# Designing a minibinder for an archaeal muconolactone isomerase domain-containing protein

The target is a muconolactone isomerase domain-containing protein from Archaea.

Target sequence: MLYLVIDRVRINFEPTDVSLAQLKMLAQTFKMYEDYKAAGKLKAAYAFADTPGGISIWDVENNEELQRILFLLPSMPFMEREVKPLTSMESVNSIVHELTEIVKSMPSKPSV

Starting binder sequence: MATFEDLQEVSKNPPVAPAFQPMLSEYMQNGDDDPEALYQEFKASLSEEDKAKFEILYRYFFED

Predicted structure:
């Protein structure tokens, strides 16, 4: 199953508030990302060009596996996170086809 | 020391290792804390099974 994860650093992330410990744990988060990419579970990761944070796309078995991975990330305590489940464009196309057939069958719609 | 396979094995059981996230939060909030001292402090009250899991997580994230 595919998931989009959006991570943003908390609003008060100022240079005077950044510790060496926080930077070290961010680096370990990136090490964990490389390991999951090699295992085929992290499909993509991109940083925001203008602000601290980024997105990642995960292909994992279920919600529980995603939760276990994300809760292990050392960056979790200072990130705001949003998770969005994804579906395939094939699934969307199938829905559009079904809706098209329904609309074609409606009594007020002219047939060609 | 600790491998990615070790990490995956210990992460299979919810919840994620007791005390590990609280220890990380303390370490990152205080900046000057000795990670080994925090590790021993947070490990002290865990069961032997949870200590083993906690040790693997610590080694993966804190040891080169």
């Amino acid at each position: 199953m595919l998931y989009l994860v959006i991570d943003r650093v908390r609003i008060n992330f100022e240079p005077t508030d950044v510790s060496l410990a926080q930077l070290k744990m961010l680096a370990q988060t990136f090490k964990m990302y490389e390991d999951y990419k090699a295992a085929g579970k992290l499909k993509a990761a991109y940083a925001f060009a203008d602000t601290p944070g980024g997105i990642s796309i995960w292909d994992v078995e279920n919600n529980e596996e995603l939760q276990r991975i994300l809760f292990l990330l050392p960056s979790m305590p200072f990130m705001e996170r949003e998770v969005k489940p994804l579906t395939s464009m094939e699934s969307v196309n199938s829905i559009v086809h079904e809706l098209t057939e329904i609309v074609k069958s409606m009594p007020s719609k002219p047939s060609v | 020391m600790a491998t990615f396979e070790d990490l995956q094995e210990v992460s299979k059981n919810p919840p994620v290792a007791p005390a590990f996230q609280p220890m990380l939060s303390e370490y990152m909030q205080n900046g000057d804390d000795d990670p080994e001292a925090l590790y021993q402090e947070f490990k002290a009250s865990l069961s032997e099974e949870d200590k083993a899991k906690f040790e693997i997580l610590y080694r993966y994230f804190f040891e080169d």

All structures and binding effects here are computed, and none has been tested experimentally.

## Aromatic side chains on binder helices 1 and 4

Problem: The first step, F61E, replaces a helix 4 ring that rests against target Gln28, Met32 and Pro74. Is the mutant predicted to bind worse than the starting sequence?

Solution: Yes, it is, and no reliable binding arrangement emerges. Glutamate probably pays a penalty for bringing a charge into a largely nonpolar site.

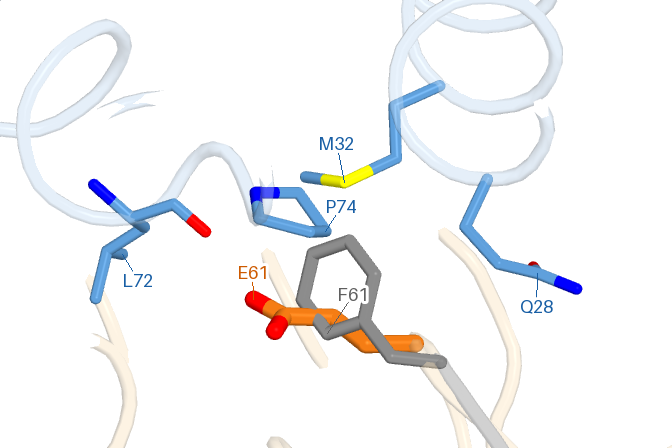
F61E beside target Gln28, Met32, Leu72 and Pro74, with the old side chain gray, the new one orange and target residues blue. Only one of the repeated predictions is pictured each time, with dashes for its possible hydrogen bonds; the description keeps to bonds found in a majority of the models.

Problem: Binder Phe4, on helix 1, lies against target Asp35, Tyr36 and Ala39. Characterise the predicted outcome of F4N.

Solution: Binding is predicted to be impaired, and the binder's placement becomes uncertain. Small, polar asparagine likely cannot cover the surface that the ring does.

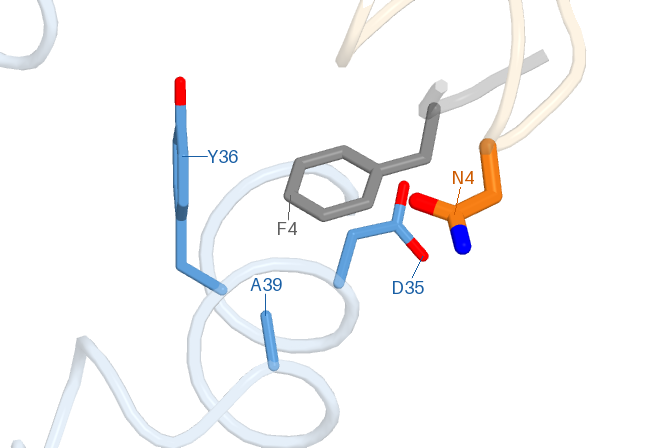
F4N with target Asp35, Tyr36 and Ala39.

Problem: F4Y/F61Y adds a hydroxyl to both of these rings. Is the variant expected to bind more strongly or more weakly than the parent sequence, the best design so far?

Solution: Neither: it is predicted to be about on par, so the parent sequence stays. Both tyrosines keep the old contacts, and binder Tyr61 adds a hydrogen bond to the backbone of target Leu72. Both sites seem to accept a hydroxyl on the ring.

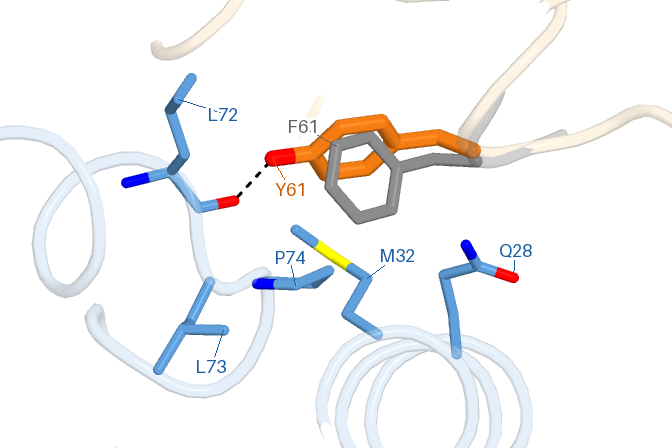
F61Y with target Gln28, Met32, Leu72, Leu73 and Pro74.

Problem: Binder Ser11, on helix 1, touches target Leu72 and has a backbone hydrogen bond with target Arg68. What does S11I/F61K, which also removes the ring beside target Met32, do to the modelled strength of the complex?

Solution: It is predicted to weaken it, leaving no dependable fit. A charge at binder position 61 is again a plausible cause, though isoleucine may contribute.

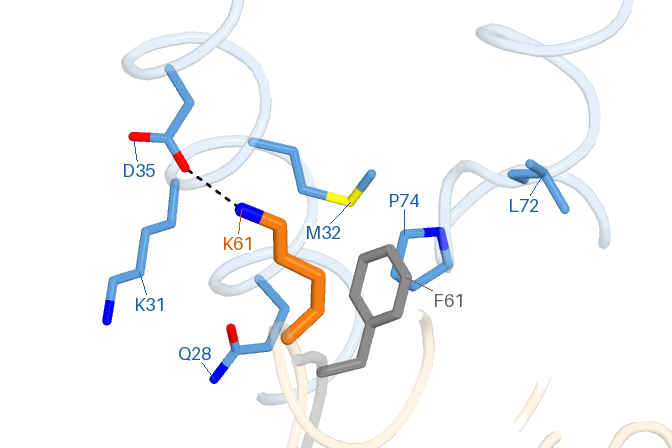
F61K with target Gln28, Lys31, Met32, Asp35, Leu72 and Pro74.

Problem: F4D/L57A replaces the ring beside target Tyr36 and shortens a helix 4 leucine that contacts target Leu72. Does predicted binding go down?

Solution: Yes, it drops, and the binder cannot be placed with confidence. Lost packing and repulsion from target Asp35 could both matter, but the mutations are not tested separately.

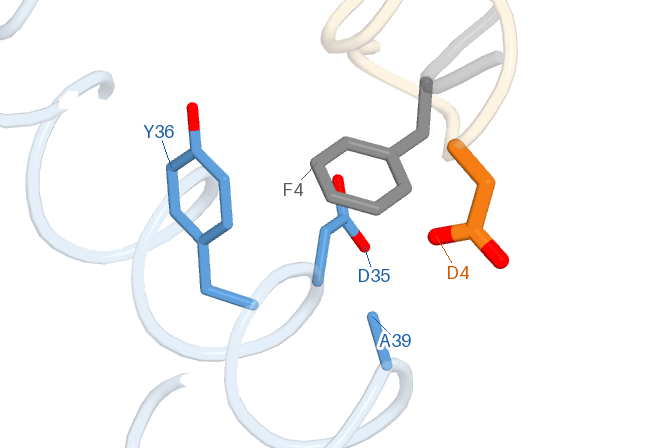
F4D with target Asp35, Tyr36 and Ala39.

## Binder helix 2 and the surrounding contacts

Problem: Binder Pro18 and Gln29, on helix 2, have no consistent contact with the target. How does P18Q/Q29N fare against the parent sequence?

Solution: It is predicted to fare far better, and both mutations are carried forward. Binder Gln18 only grazes target Phe71, as Asn29 does target Phe78. Elsewhere, binder Gln8 hydrogen bonds to target Lys41, binder Ala17 meets target Phe71, and binder Lys12 meets target Arg68, which loses its links to binder Ser11 and Pro14. Removing a proline may let the binder settle differently, but the slight direct contacts do not explain so large a gain.

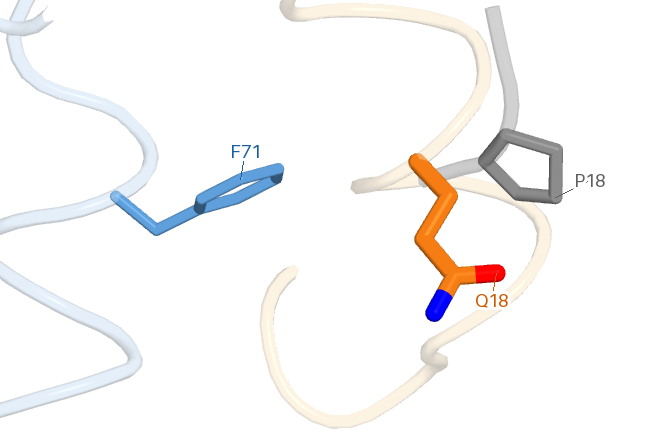
P18Q with target Phe71.

Problem: Binder Gln8, on helix 1, now touches target Tyr36 as well as Lys41, while binder Phe61 keeps its original partners. Is predicted binding worse after Q8E/F61Y?

Solution: No, it is better, and this becomes the parent sequence. Binder Glu8 forms a salt bridge with target Lys41, despite the like charge of nearby target Glu65. Binder Tyr61 keeps the ring's packing and hydrogen bonds to the backbone of target Leu72. Since F61Y brings no gain alongside F4Y, the salt bridge is a tempting explanation, but no variant isolates it.

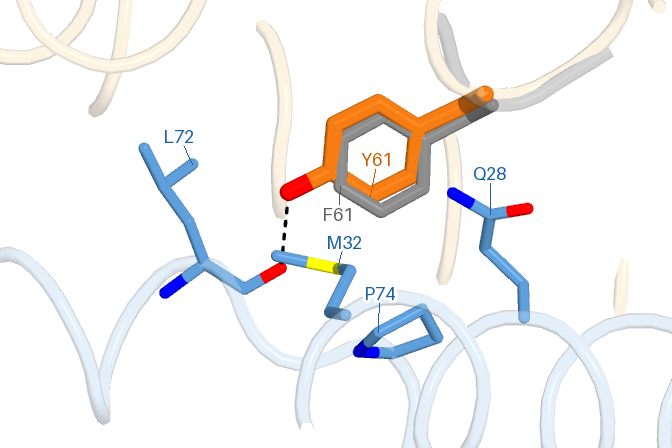
F61Y with target Gln28, Met32, Leu72 and Pro74.

Problem: Binder Gln18 brushes target Phe71, and binder Phe62, on helix 4, lies against target Met25. Characterise the outcome of Q18L/F62Y.

Solution: Predicted binding is greatly impaired. Binder Leu18 sits against target Phe71 and binder Tyr62 still meets target Met25, so the contacts do not explain the loss. The hydroxyl may be costly to bury without a partner.

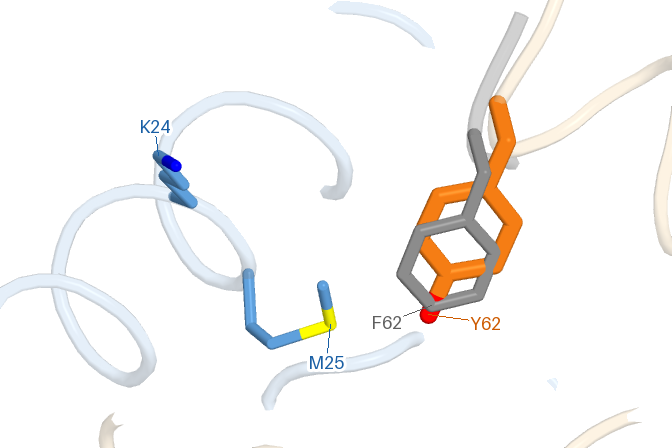
F62Y with target Lys24 and Met25.

## Binder helix 1 and its neighbours

Problem: Binder Leu7, on helix 1, only just reaches target Met32 and Tyr36. Is the L7F variant a stronger or weaker binder in the prediction?

Solution: It is predicted to be stronger, and L7F joins the parent sequence. Binder Phe7 presses against target Met32, and binder Tyr60 regains a backbone hydrogen bond with target Gln28, although binder Gln21 loses hydrogen bonds to the target backbone. The ring probably fills space that leucine leaves open.

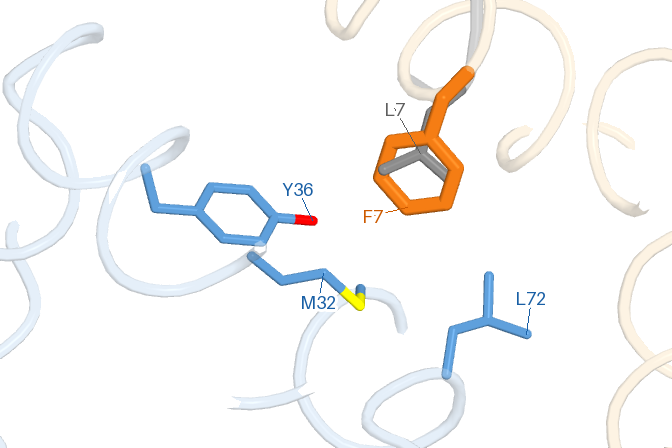
L7F with target Met32, Tyr36 and Leu72.

Problem: Binder Ser11 now makes only glancing contact with target Arg68 and Leu72. What does S11W do to the computed strength of the complex?

Solution: It is predicted to weaken it greatly. Binder Trp11 reaches target Leu72, but binder Lys12 loses target Arg68 and binder Ala17 loses target Leu72. The bulky indole may crowd out its neighbours.

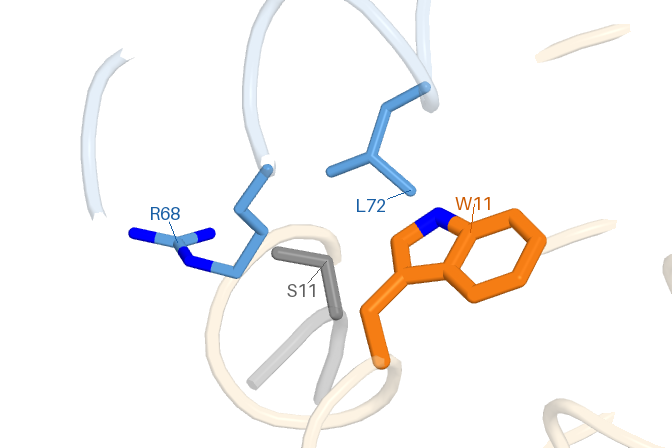
S11W with target Arg68 and Leu72.

Problem: Q18M/F62Y changes the binder residues beside target Phe71 and Met25, respectively. Does predicted binding go down?

Solution: Yes, it drops sharply. Binder Met18 finds no lasting contact, while Tyr62 stays against target Met25. Both steps containing F62Y do badly, casting suspicion on the hydroxyl, but both also remove binder Gln18.

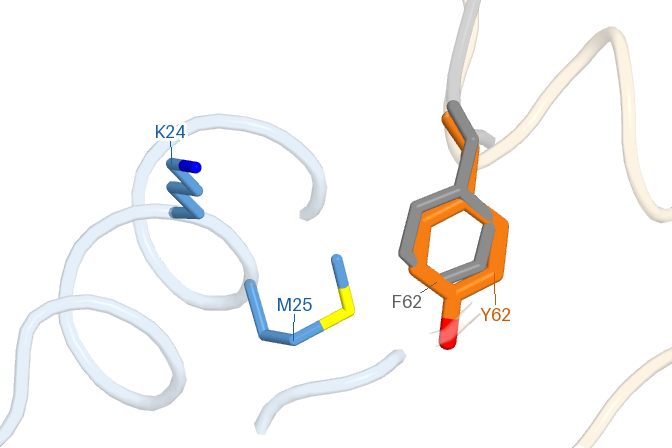
F62Y with target Lys24 and Met25.

Problem: Binder Phe4 still covers target Asp35, Tyr36 and Ala39, whereas binder Glu55, on helix 4, has no regular target partner. How does F4L/E55K fare against the parent sequence?

Solution: It is predicted to fare far worse, with no trustworthy bound arrangement. Given the earlier changes at position 4, hydrophobicity alone may not replace a ring, although the charge reversal could also hurt.

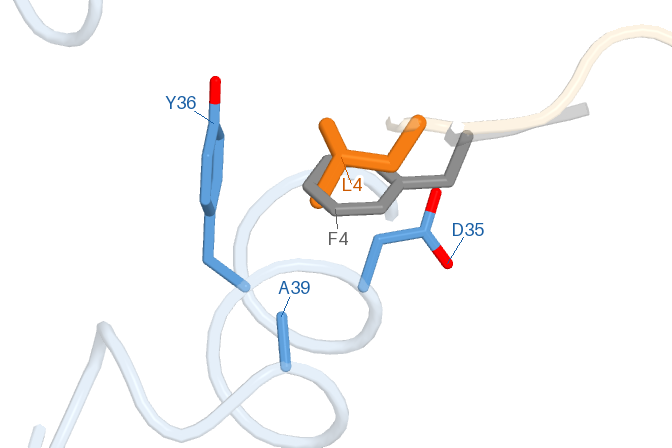
F4L with target Asp35, Tyr36 and Ala39.

Problem: Binder Phe7 and Tyr60 both contact target Met32. Tyr60, on helix 4, also hydrogen bonds with target Asp35 and has a backbone hydrogen bond with target Gln28. Is predicted binding worse after F7W/Y60M?

Solution: Yes, far worse, and the modelled complex is unreliable. Tryptophan may overfill its site, while methionine lacks a hydroxyl to offer target Asp35. Either could be responsible.

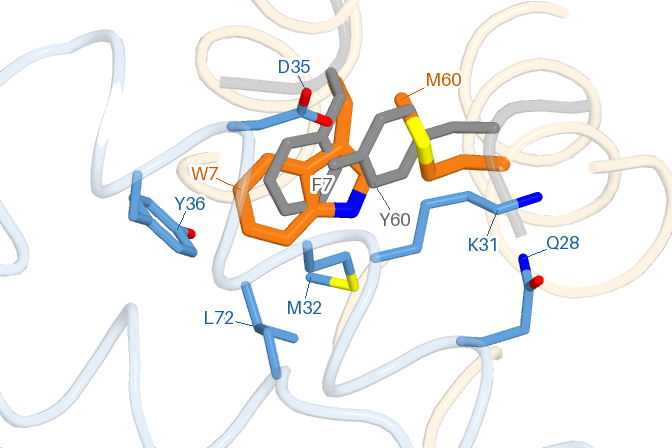
F7W/Y60M with target Gln28, Lys31, Met32, Asp35, Tyr36 and Leu72.

Problem: Binder Lys12, on helix 1, leans on target Arg68, and binder Ala17, on helix 2, on target Leu72. Characterise the outcome of K12W/A17Y.

Solution: Predicted binding is impaired. Both new rings keep those partners, but binder Gln21 loses its packing against target Phe71 and Met76, while regaining a hydrogen bond to the former's backbone. The added bulk may shift helix 2.

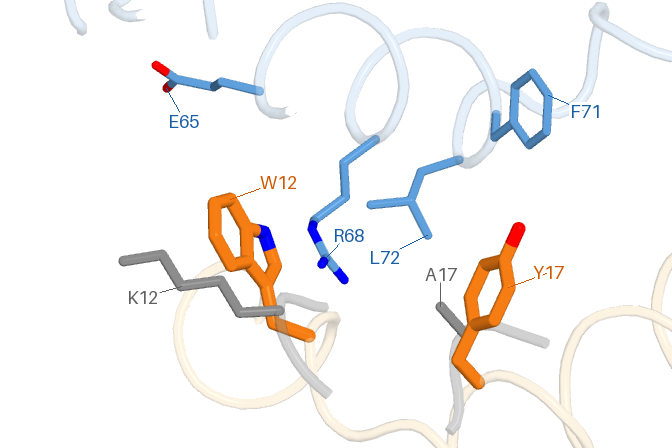
K12W/A17Y with target Glu65, Arg68, Phe71 and Leu72.

## Binder helix 4 beside target Met32

Problem: Binder Tyr61 contacts target Gln28, Met32 and Pro74 and hydrogen bonds to the backbone of target Leu72. Is Y61L expected to give a stronger or weaker binder?

Solution: A much weaker one is predicted. Leucine still meets target Met32 and Pro74, but loses Gln28 and the hydrogen bond. It is probably too short to span the site.

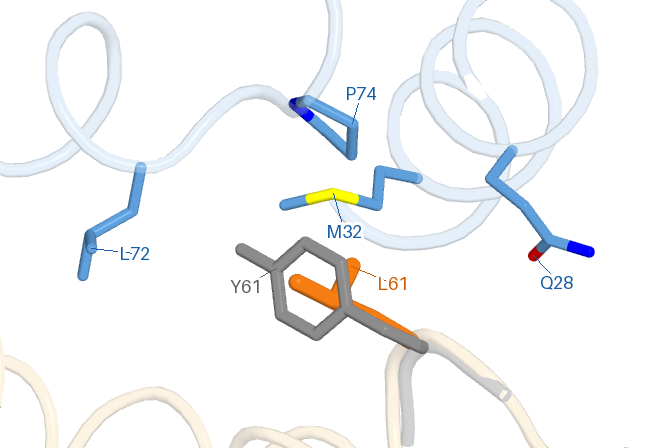
Y61L with target Gln28, Met32, Leu72 and Pro74.

Problem: Y60W enlarges the binder residue that engages target Gln28, Met32 and Asp35. What does it do to the modelled strength of the complex?

Solution: It is predicted to weaken it greatly. Binder Trp60 lies against target Gln28 and Met32, but the hydrogen bonds with Gln28 and Asp35 disappear. Extra surface apparently cannot make up for tyrosine's polar fit.

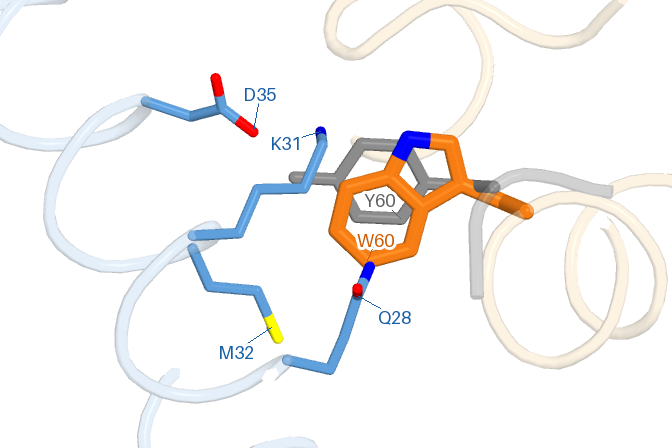
Y60W with target Gln28, Lys31, Met32 and Asp35.

## The whole interface

The best design carries L7F/Q8E/P18Q/Q29N/F61Y and is predicted to bind far better than the start, with a confidently modelled interface.

Final binder sequence: MATFEDFEEVSKNPPVAQAFQPMLSEYMNNGDDDPEALYQEFKASLSEEDKAKFEILYRYYFED

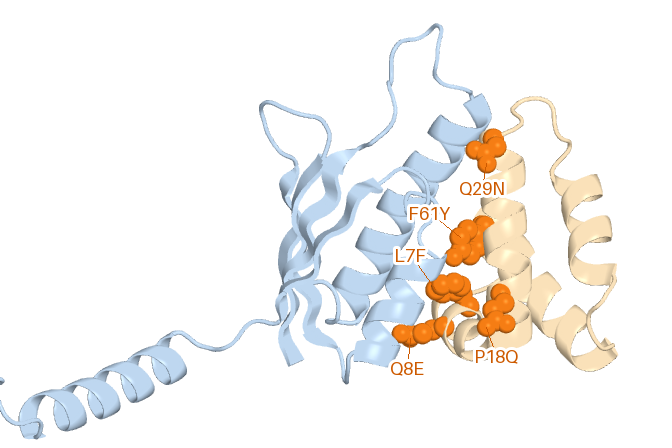
The final complex, with the target pale blue, the binder pale orange and side chains that differ from the start as orange spheres.

The predictions favor a set of well-fitted binder rings: phenylalanine or tyrosine at position 4 against target Tyr36, Phe7 against target Met32, Tyr60 bonded to target Asp35, tyrosine or phenylalanine at 61 between target Met32 and Pro74, and Phe62 against target Met25. They also favor designs with binder Glu8 near target Lys41 and with Gln18 and Asn29 together on helix 2. Binder Gln21, Leu24, Tyr27 and Met28 supply further packing, though no step varies them.

The predictions disfavor charged or smaller nonaromatic side chains at binder positions 4 and 61, tryptophan at 11 or 60, and large rings at 12 and 17 together. They also argue against F7W/Y60M and against combining F62Y with a hydrophobic replacement for Gln18.